Engineer: The target is arsenate reductase from Nocardioides: MDQSASGDAPGTGLAWADVEACTLPTADRPLRVAEFDDLFTTSLRSIDQPSDTYAHLVLTGDIELAHRARRLVEAEMACCSFFTFTISEPQPGNVSLDIDVLPAHAGVLTGLLDHARAVLAAAS

The starting nanobody, numbered sequentially, is: QVQLVESGGGLVRTGGSLRLSCAASGSTLGIHFMKWYRQAPGLQREWIATIFVDGRKYYASSVEGRFTGSRENEETVYLYLNNLEPEDTAVYYCEVAYRGTVYTYWGQGTQVTVSS

The two are predicted to dock like this:
């Protein structure tokens, strides 16, 4: 989590702004880094990234996994996210997470996936 | 209510080809993408392809080069299955994702059977 002064969202530095407003992610840090790391550590099985703007991730876990994943990505997208996330559940406890970004934000996707790959490699 | 209808499955010989189709209807939201999966007996569903409404297409490495997706219009996509082998025998499912939601919808599937 970015705790530096430069990590504040433009609206949170103003007196009239909602202090719970999102913090804009940097190219290296999605807004909910710790929560995504926890999801990946517990559930991530594979990553297919056919382009710098799209990735398909497979997660496995208990029957509540899809619900937890949806809550996380909905919260991320409700707050100034560069990501479009889509959650599908091909079978109970098997979750597909599709992540796509506009080309201008390819670096943000790379940053998220570098974290995901590090987690996946450490689990081996 | 959202509905997806797959069609085009059938029995073919090894080396043969099929075209599967999927048509989505019943939502006022715009489509973000449609995906193809397959499920062989006793196995988990396997992602095959993602076809974005803007024309981007991506394939799983297991089928790249043999399967090609295309879009007829916003609500209808095809999957061309070429050089089929017995291991491609499965129920093929379509899935649709709409803009503005994280939820997706599934079709009922179409059976593809590849004989030796």
């Amino acid at each position: 989590m970015d705790q530096s002064a430069s990590g504040d969202a433009p609206g949170t530095g103003l007196a009239w702004a909602d202090v719970e407003a999102c913090t804009l992610p940097t190219a290296d840090r999605p807004l909910r880094v710790a929560e995504f790391d926890d999801l990946f550590t517990t559930s991530l099985r594979s990553i297919d990234q056919p382009s710098d703007t799209y990735a398909h991730l497979v997660l496995t876990g208990d029957i509540e996994l899809a619900h937890r994943a949806r809550r996380l990505v909905e919260a991320e997208m409700a707050c100034c996210s560069f990501f479009t996330f889509t959650i599908s559940e091909p079978q109970p406890g098997n979750v597909s997470l599709d992540i796509d970004v506009l080309p201008a934000h390819a670096g943000v996707l790379t940053g998220l996936l570098d974290h995901a790959r590090a987690v996946l490699a450490a689990a081996s | 209510q959202v509905q997806l209808v797959e069609s085009g499955g059938g029995l073919v010989r090894t080396g043969g080809s099929l075209r599967l189709s999927c048509a989505a209807s019943g939502s006022t939201l715009g489509i973000h993408f449609m995906k193809w999966y397959r499920q062989a007996p006793g196995l988990q569903r396997e992602w095959i392809a993602t076809i974005f409404v803007d024309g981007r297409k991506y394939y799983a490495s297991s089928v790249e080069g043999r399967f090609t997706g295309s879009r007829e219009n916003e609500e209808t996509v095809y999957l061309y299955l070429n050089n089929l082998e017995p291991e491609d025998t499965a129920v093929y499912y379509c899935e649709v994702a709409y803009r503005g939601t994280v939820y997706t919808y599934w079709g009922q599937g179409t059976q593809v059977t590849v004989s030796s």

Analyst: All structures and binding effects here are computed from modelled interfaces, not measured.

Engineer: The first round is T50->S/F52->L in the binder's CDR2. Both original residues pack against target Y54, with T50 also hydrogen-bonding to it and F52 reaching target D100. What happens?

Analyst: The pair ranks lower, so the starting design remains the current lead. S50 keeps the hydrogen bond, but neither new residue packs against Y54, which probably explains the drop.

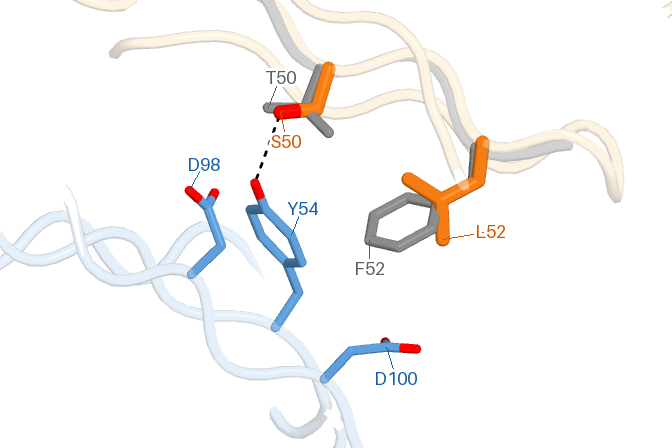
T50->S/F52->L near target Y54, D98 and D100, with old side chains gray, new ones orange and target residues blue. Only one of the repeated predictions is pictured each time, with dashes for its possible hydrogen bonds; the text goes by what most predictions agree on, which may be fewer bonds.

Engineer: What about F33->R in CDR1, where the phenylalanine rests against target T86 and D98?

Analyst: It is predicted to improve binding and becomes the current lead. R33 hydrogen-bonds to T86 and forms a salt bridge with D98. This polar patch may be a poor setting for an aromatic ring.

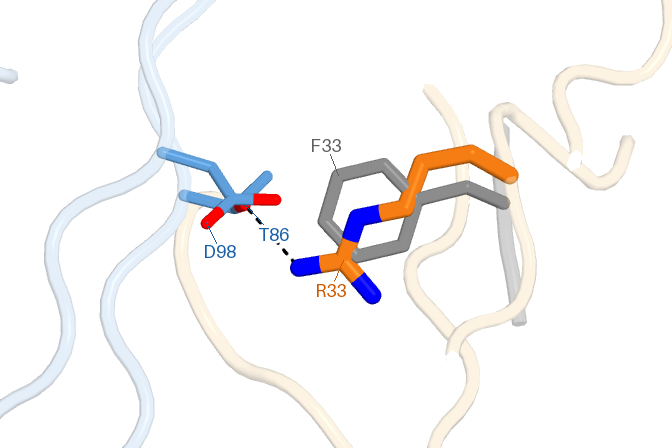
F33->R beside target T86 and D98.

Engineer: And T50->K/F52->I, replacing the binder's pair on target Y54 again?

Analyst: That scores far below the current lead. K50 packs on Y54 and makes salt bridges with target D98 and D100, but the hydrogen bond to Y54 goes, and I52 only grazes D100. The new charge pairs apparently cannot replace the original fit.

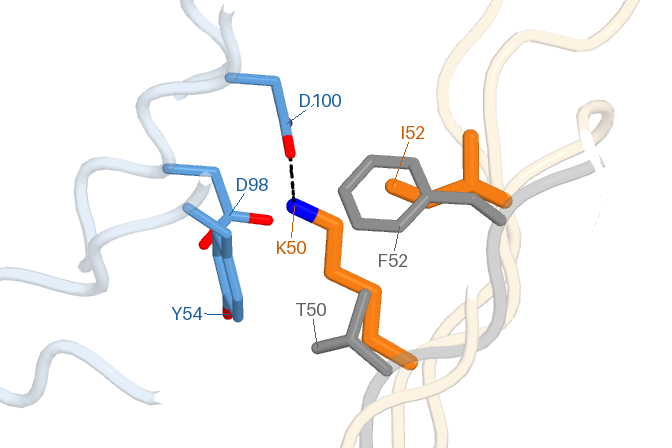
T50->K/F52->I with target Y54, D98 and D100.

Engineer: Binder K57 has no lasting contact with the target. How does K57->I fare?

Analyst: It ranks about level, and K57 stays. Isoleucine makes no steady contact either, consistent with the lack of effect.

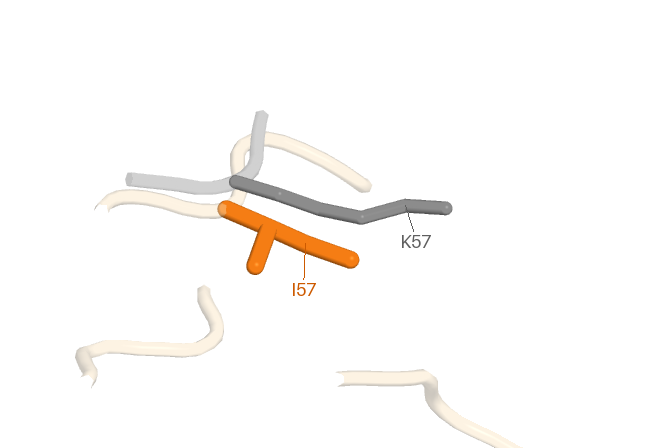
K57->I, with no target residue close enough to draw.

Engineer: Binder Y58 lies against target P50, S51 and Y54 and hydrogen-bonds to S51. What does Y58->F do?

Analyst: Predicted binding is essentially unchanged, so tyrosine remains. F58 keeps the packing without the hydrogen bond, suggesting that the ring matters more than the hydroxyl.

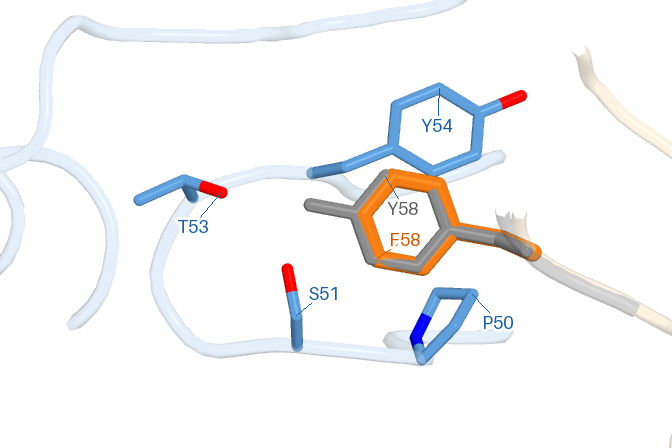
Y58->F among target P50, S51, T53 and Y54.

Engineer: Next is R33->L, replacing the arginine that bonds to target T86 and D98.

Analyst: This ranks higher and is the new current lead. L33 only brushes T86, while binder K35 trades its hydrogen bond to target H56 for one to S88. The contacts don't clearly explain the gain, but the salt bridge from position 33 appears dispensable.

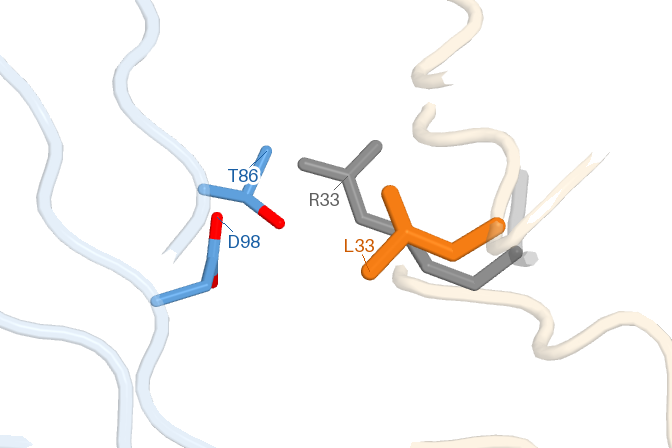
R33->L beside target T86 and D98.

Engineer: In CDR3, E95 hydrogen-bonds to target S88 and Y103 leans on target R70. What comes of E95->D/Y103->V?

Analyst: The pair is expected to help, and both substitutions enter the current lead. Those contacts persist, and binder V102 and T104 gain backbone hydrogen bonds with target I87, although V102 leaves R70. Smaller side chains may let CDR3 settle along the target strand, but this round cannot apportion the credit.

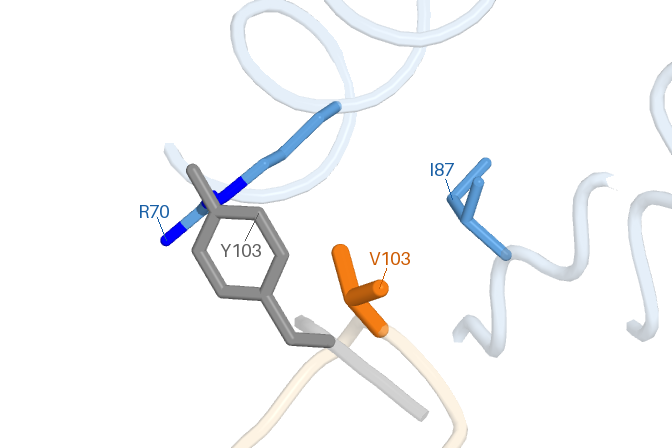
Y103->V near target R70 and I87.

Engineer: Binder R56 makes only glancing contact with target T53 and D100. And R56->Q?

Analyst: The design is predicted to bind much more weakly, so R56 stays. Q56 has no stable contact, and binder V102 loses its backbone bond to target I87. Positive charge near D100 may matter, though such light contacts hardly explain so large a drop.

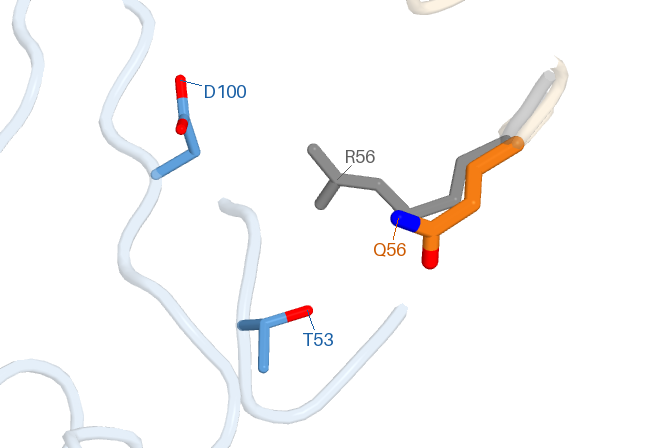
R56->Q near target T53 and D100.

Engineer: How about F52->P/Y58->N? Both binder rings sit on target Y54, with F52 also on D100 and Y58 on P50 and S51.

Analyst: It ranks far lower. P52 loses steady contact, and N58 keeps P50 and Y54 but not S51. Removing both rings probably leaves Y54 poorly covered, and proline may also strain the loop.

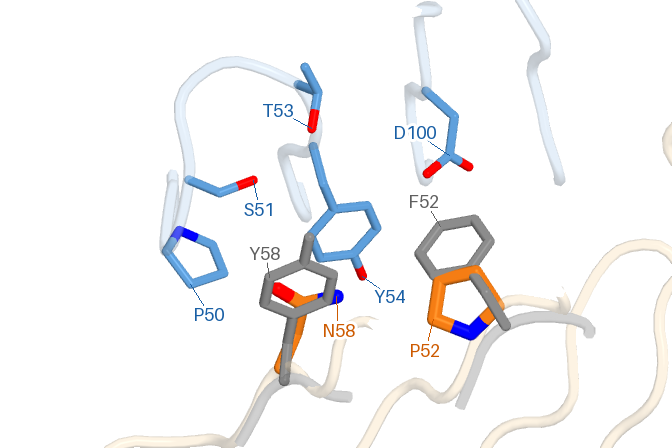
F52->P/Y58->N with target P50, S51, T53, Y54 and D100.

Engineer: Binder H32 packs against target T84 and hydrogen-bonds to D100. What does H32->Y give?

Analyst: It scores below the current lead. Y32 keeps both interactions and adds packing on D100, so its contacts offer no clear reason. The larger ring may fit less comfortably.

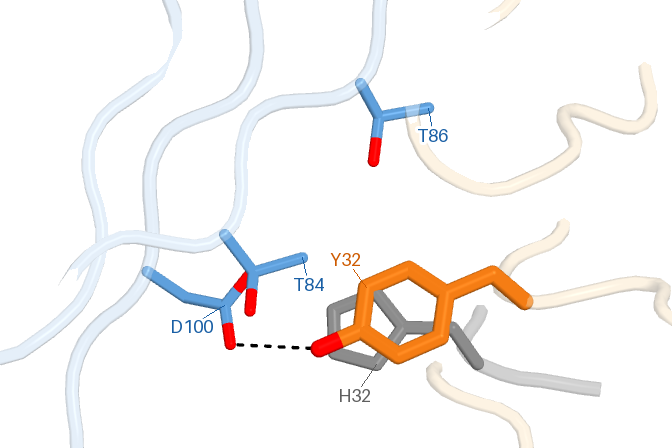
H32->Y beside target T84, T86 and D100.

Engineer: Now F52->M/D95->E, where F52 covers target Y54 and D100 and D95 bonds to target S88?

Analyst: Together they are predicted to impair binding. M52 touches D100 but not Y54. E95 still reaches S88, yet binder V102 loses its hold on target I87. Either substitution could be responsible.

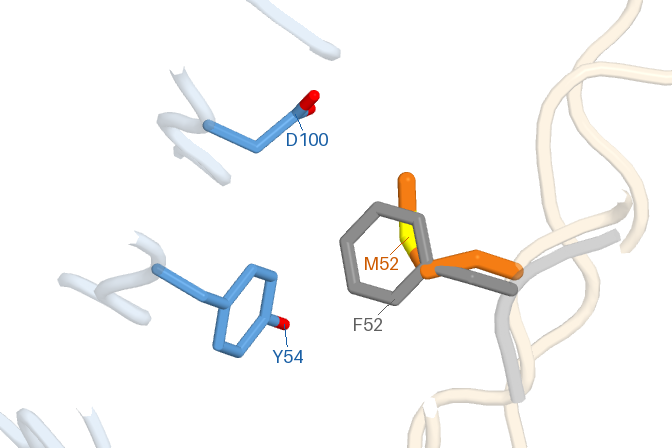
F52->M near target Y54 and D100.

Engineer: Binder V102 packs against target E74 and I87 and pairs with the I87 backbone. What about V102->N?

Analyst: That is expected to hurt. N102 hydrogen-bonds to E74 and makes a backbone bond with target R70, but lets go of I87. A branched nonpolar residue seems better suited to this spot between helix and strand.

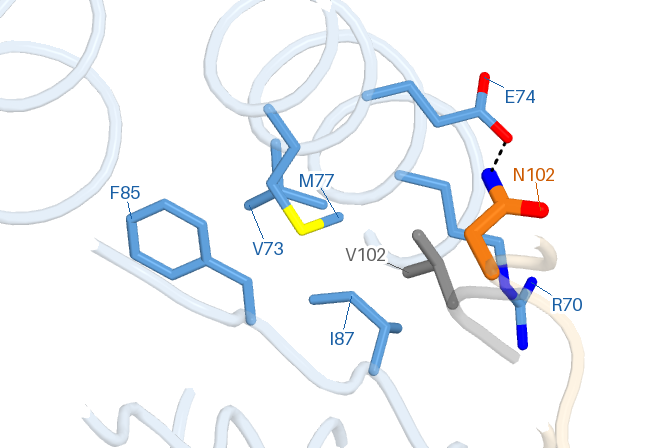
V102->N among target R70, V73, E74, M77, F85 and I87.

Engineer: And F52->R alone, replacing the ring on target Y54 and D100?

Analyst: It scores far below the current lead. R52 forms a salt bridge with D100 but leaves Y54, and binder H32 loses its bond to D100. Every replacement tried at 52 gives up Y54, which suggests that this packing matters.

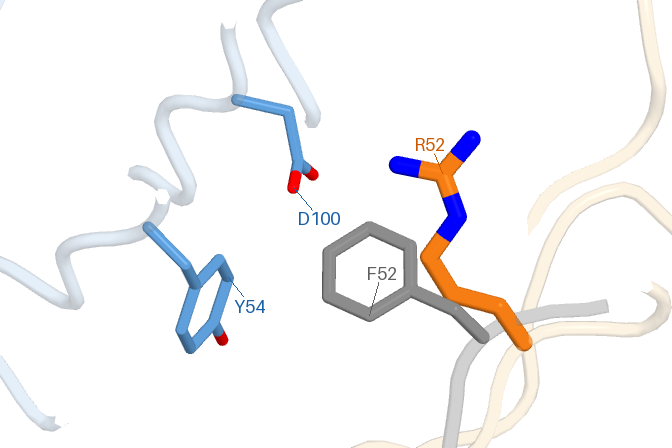
F52->R near target Y54 and D100.

Engineer: What does D95->E do by itself to the binder residue that bonds to target S88?

Analyst: The design ranks lower, so aspartate stays. E95 keeps that bond, but binder T104 loses its hydrogen bonds to target I87 and S88, and V102 stops packing on I87. The extra methylene probably nudges CDR3 off the strand, supporting a role for D95 in the earlier gain.

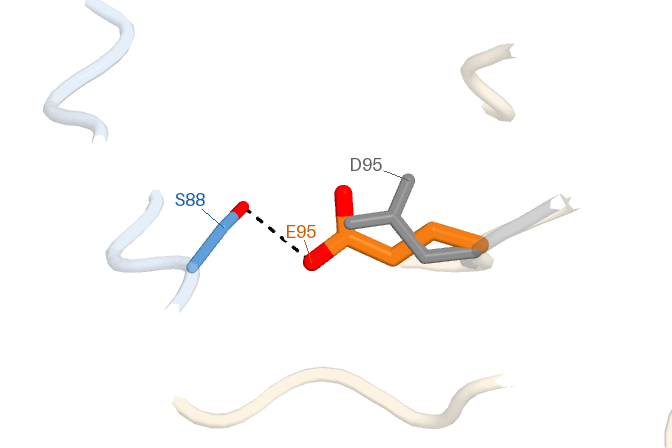
D95->E beside target S88.

Engineer: Then there is H32->W, at the histidine touching target T84 and D100.

Analyst: It is expected to hurt considerably. W32 keeps both contacts, but the binder shifts, and its V102 loses packing on target E74 and the backbone bond to I87. With tyrosine also ranking lower, room here seems limited.

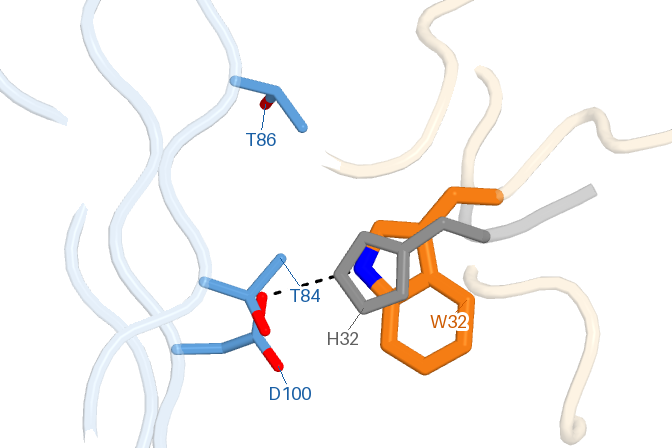
H32->W beside target T84, T86 and D100.

Engineer: Binder V103 touches target R70, while T104 bonds to S88 and the I87 backbone. How does V103->Y/T104->G compare?

Analyst: It ranks much lower. Y103 still meets R70 and G104 keeps the backbone bond, but the bond to S88 disappears, as does binder V102's packing on I87. Added bulk, the missing hydroxyl or glycine's flexibility could each contribute.

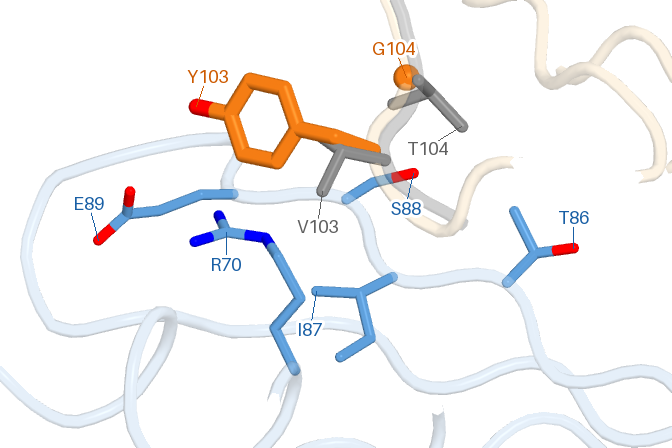
V103->Y/T104->G with target R70, T86, I87, S88 and E89.

Engineer: What about T50->N, at the threonine that packs on and bonds to target Y54?

Analyst: Predicted binding is far weaker. N50 hydrogen-bonds to Y54 and target D98 but loses the packing. The binder shifts, and its K35 and W47 stop packing on target D98 and D48, respectively. Threonine's compact mix of methyl and hydroxyl appears hard to replace.

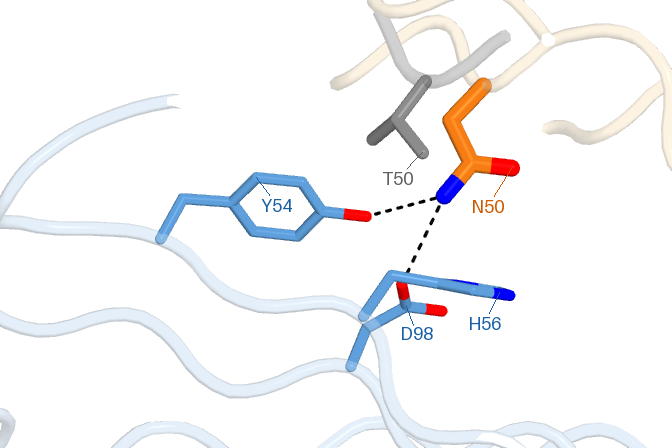
T50->N near target Y54, H56 and D98.

Engineer: And L33->N/K35->R? L33 skims target T86, while K35 bonds to target S88 and both packs and pairs charges with D98.

Analyst: The pair scores far below the current lead. N33 makes only faint contact. R35 keeps the salt bridge but loses the packing and the S88 bond, and binder Y37 loses its bond to target S96. Arginine may fit poorly here, though N33 could share the blame.

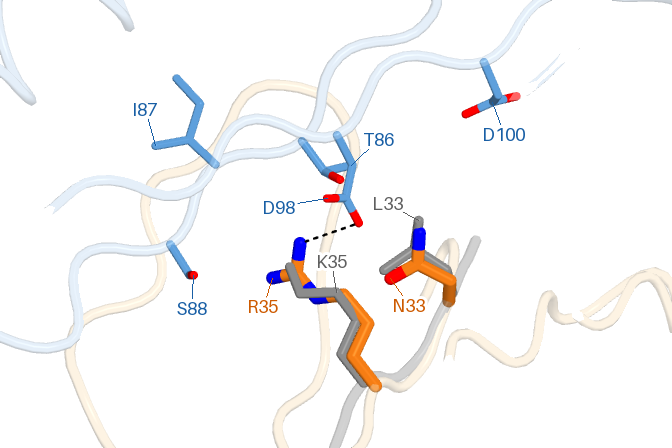
L33->N/K35->R with target T86, I87, S88, D98 and D100.

Engineer: Which design comes out best overall?

Analyst: The one carrying F33->L/E95->D/Y103->V, which ranks far above the start and has a confidently predicted interface: QVQLVESGGGLVRTGGSLRLSCAASGSTLGIHLMKWYRQAPGLQREWIATIFVDGRKYYASSVEGRFTGSRENEETVYLYLNNLEPEDTAVYYCDVAYRGTVVTYWGQGTQVTVSS

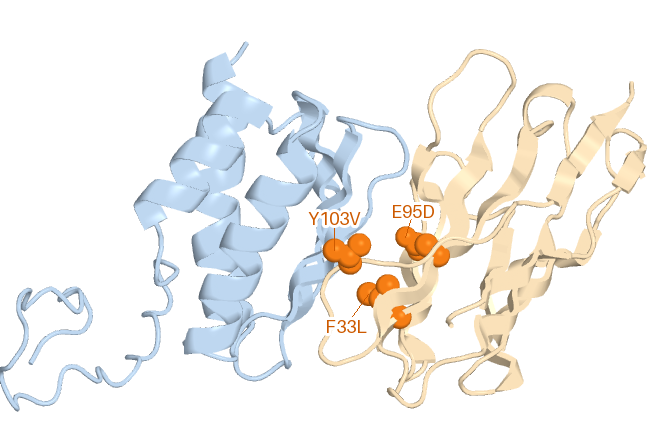
The final complex, with the target pale blue, the binder pale orange and side chains that differ from the start as orange spheres.

Engineer: So what does this target want from a binder?

Analyst: The predictions favor close packing around target Y54, from threonine at binder position 50, phenylalanine at 52 and an aromatic ring at 58. They favor histidine at 32 and arginine at 56 near target D100, lysine at 35 against D98, and leucine over arginine or phenylalanine at 33.

In CDR3, they favor a short acid at 95, valine at 102 and, less certainly, V103 and T104, holding the loop along target I87 and S88. Binder framework residues Y37, Q44, R45, W47 and W106 also make contact but are untested.

They argue against larger rings at 32, a longer acid at 95, and trading packing at 50, 52 or 102 for extra salt bridges or hydrogen bonds.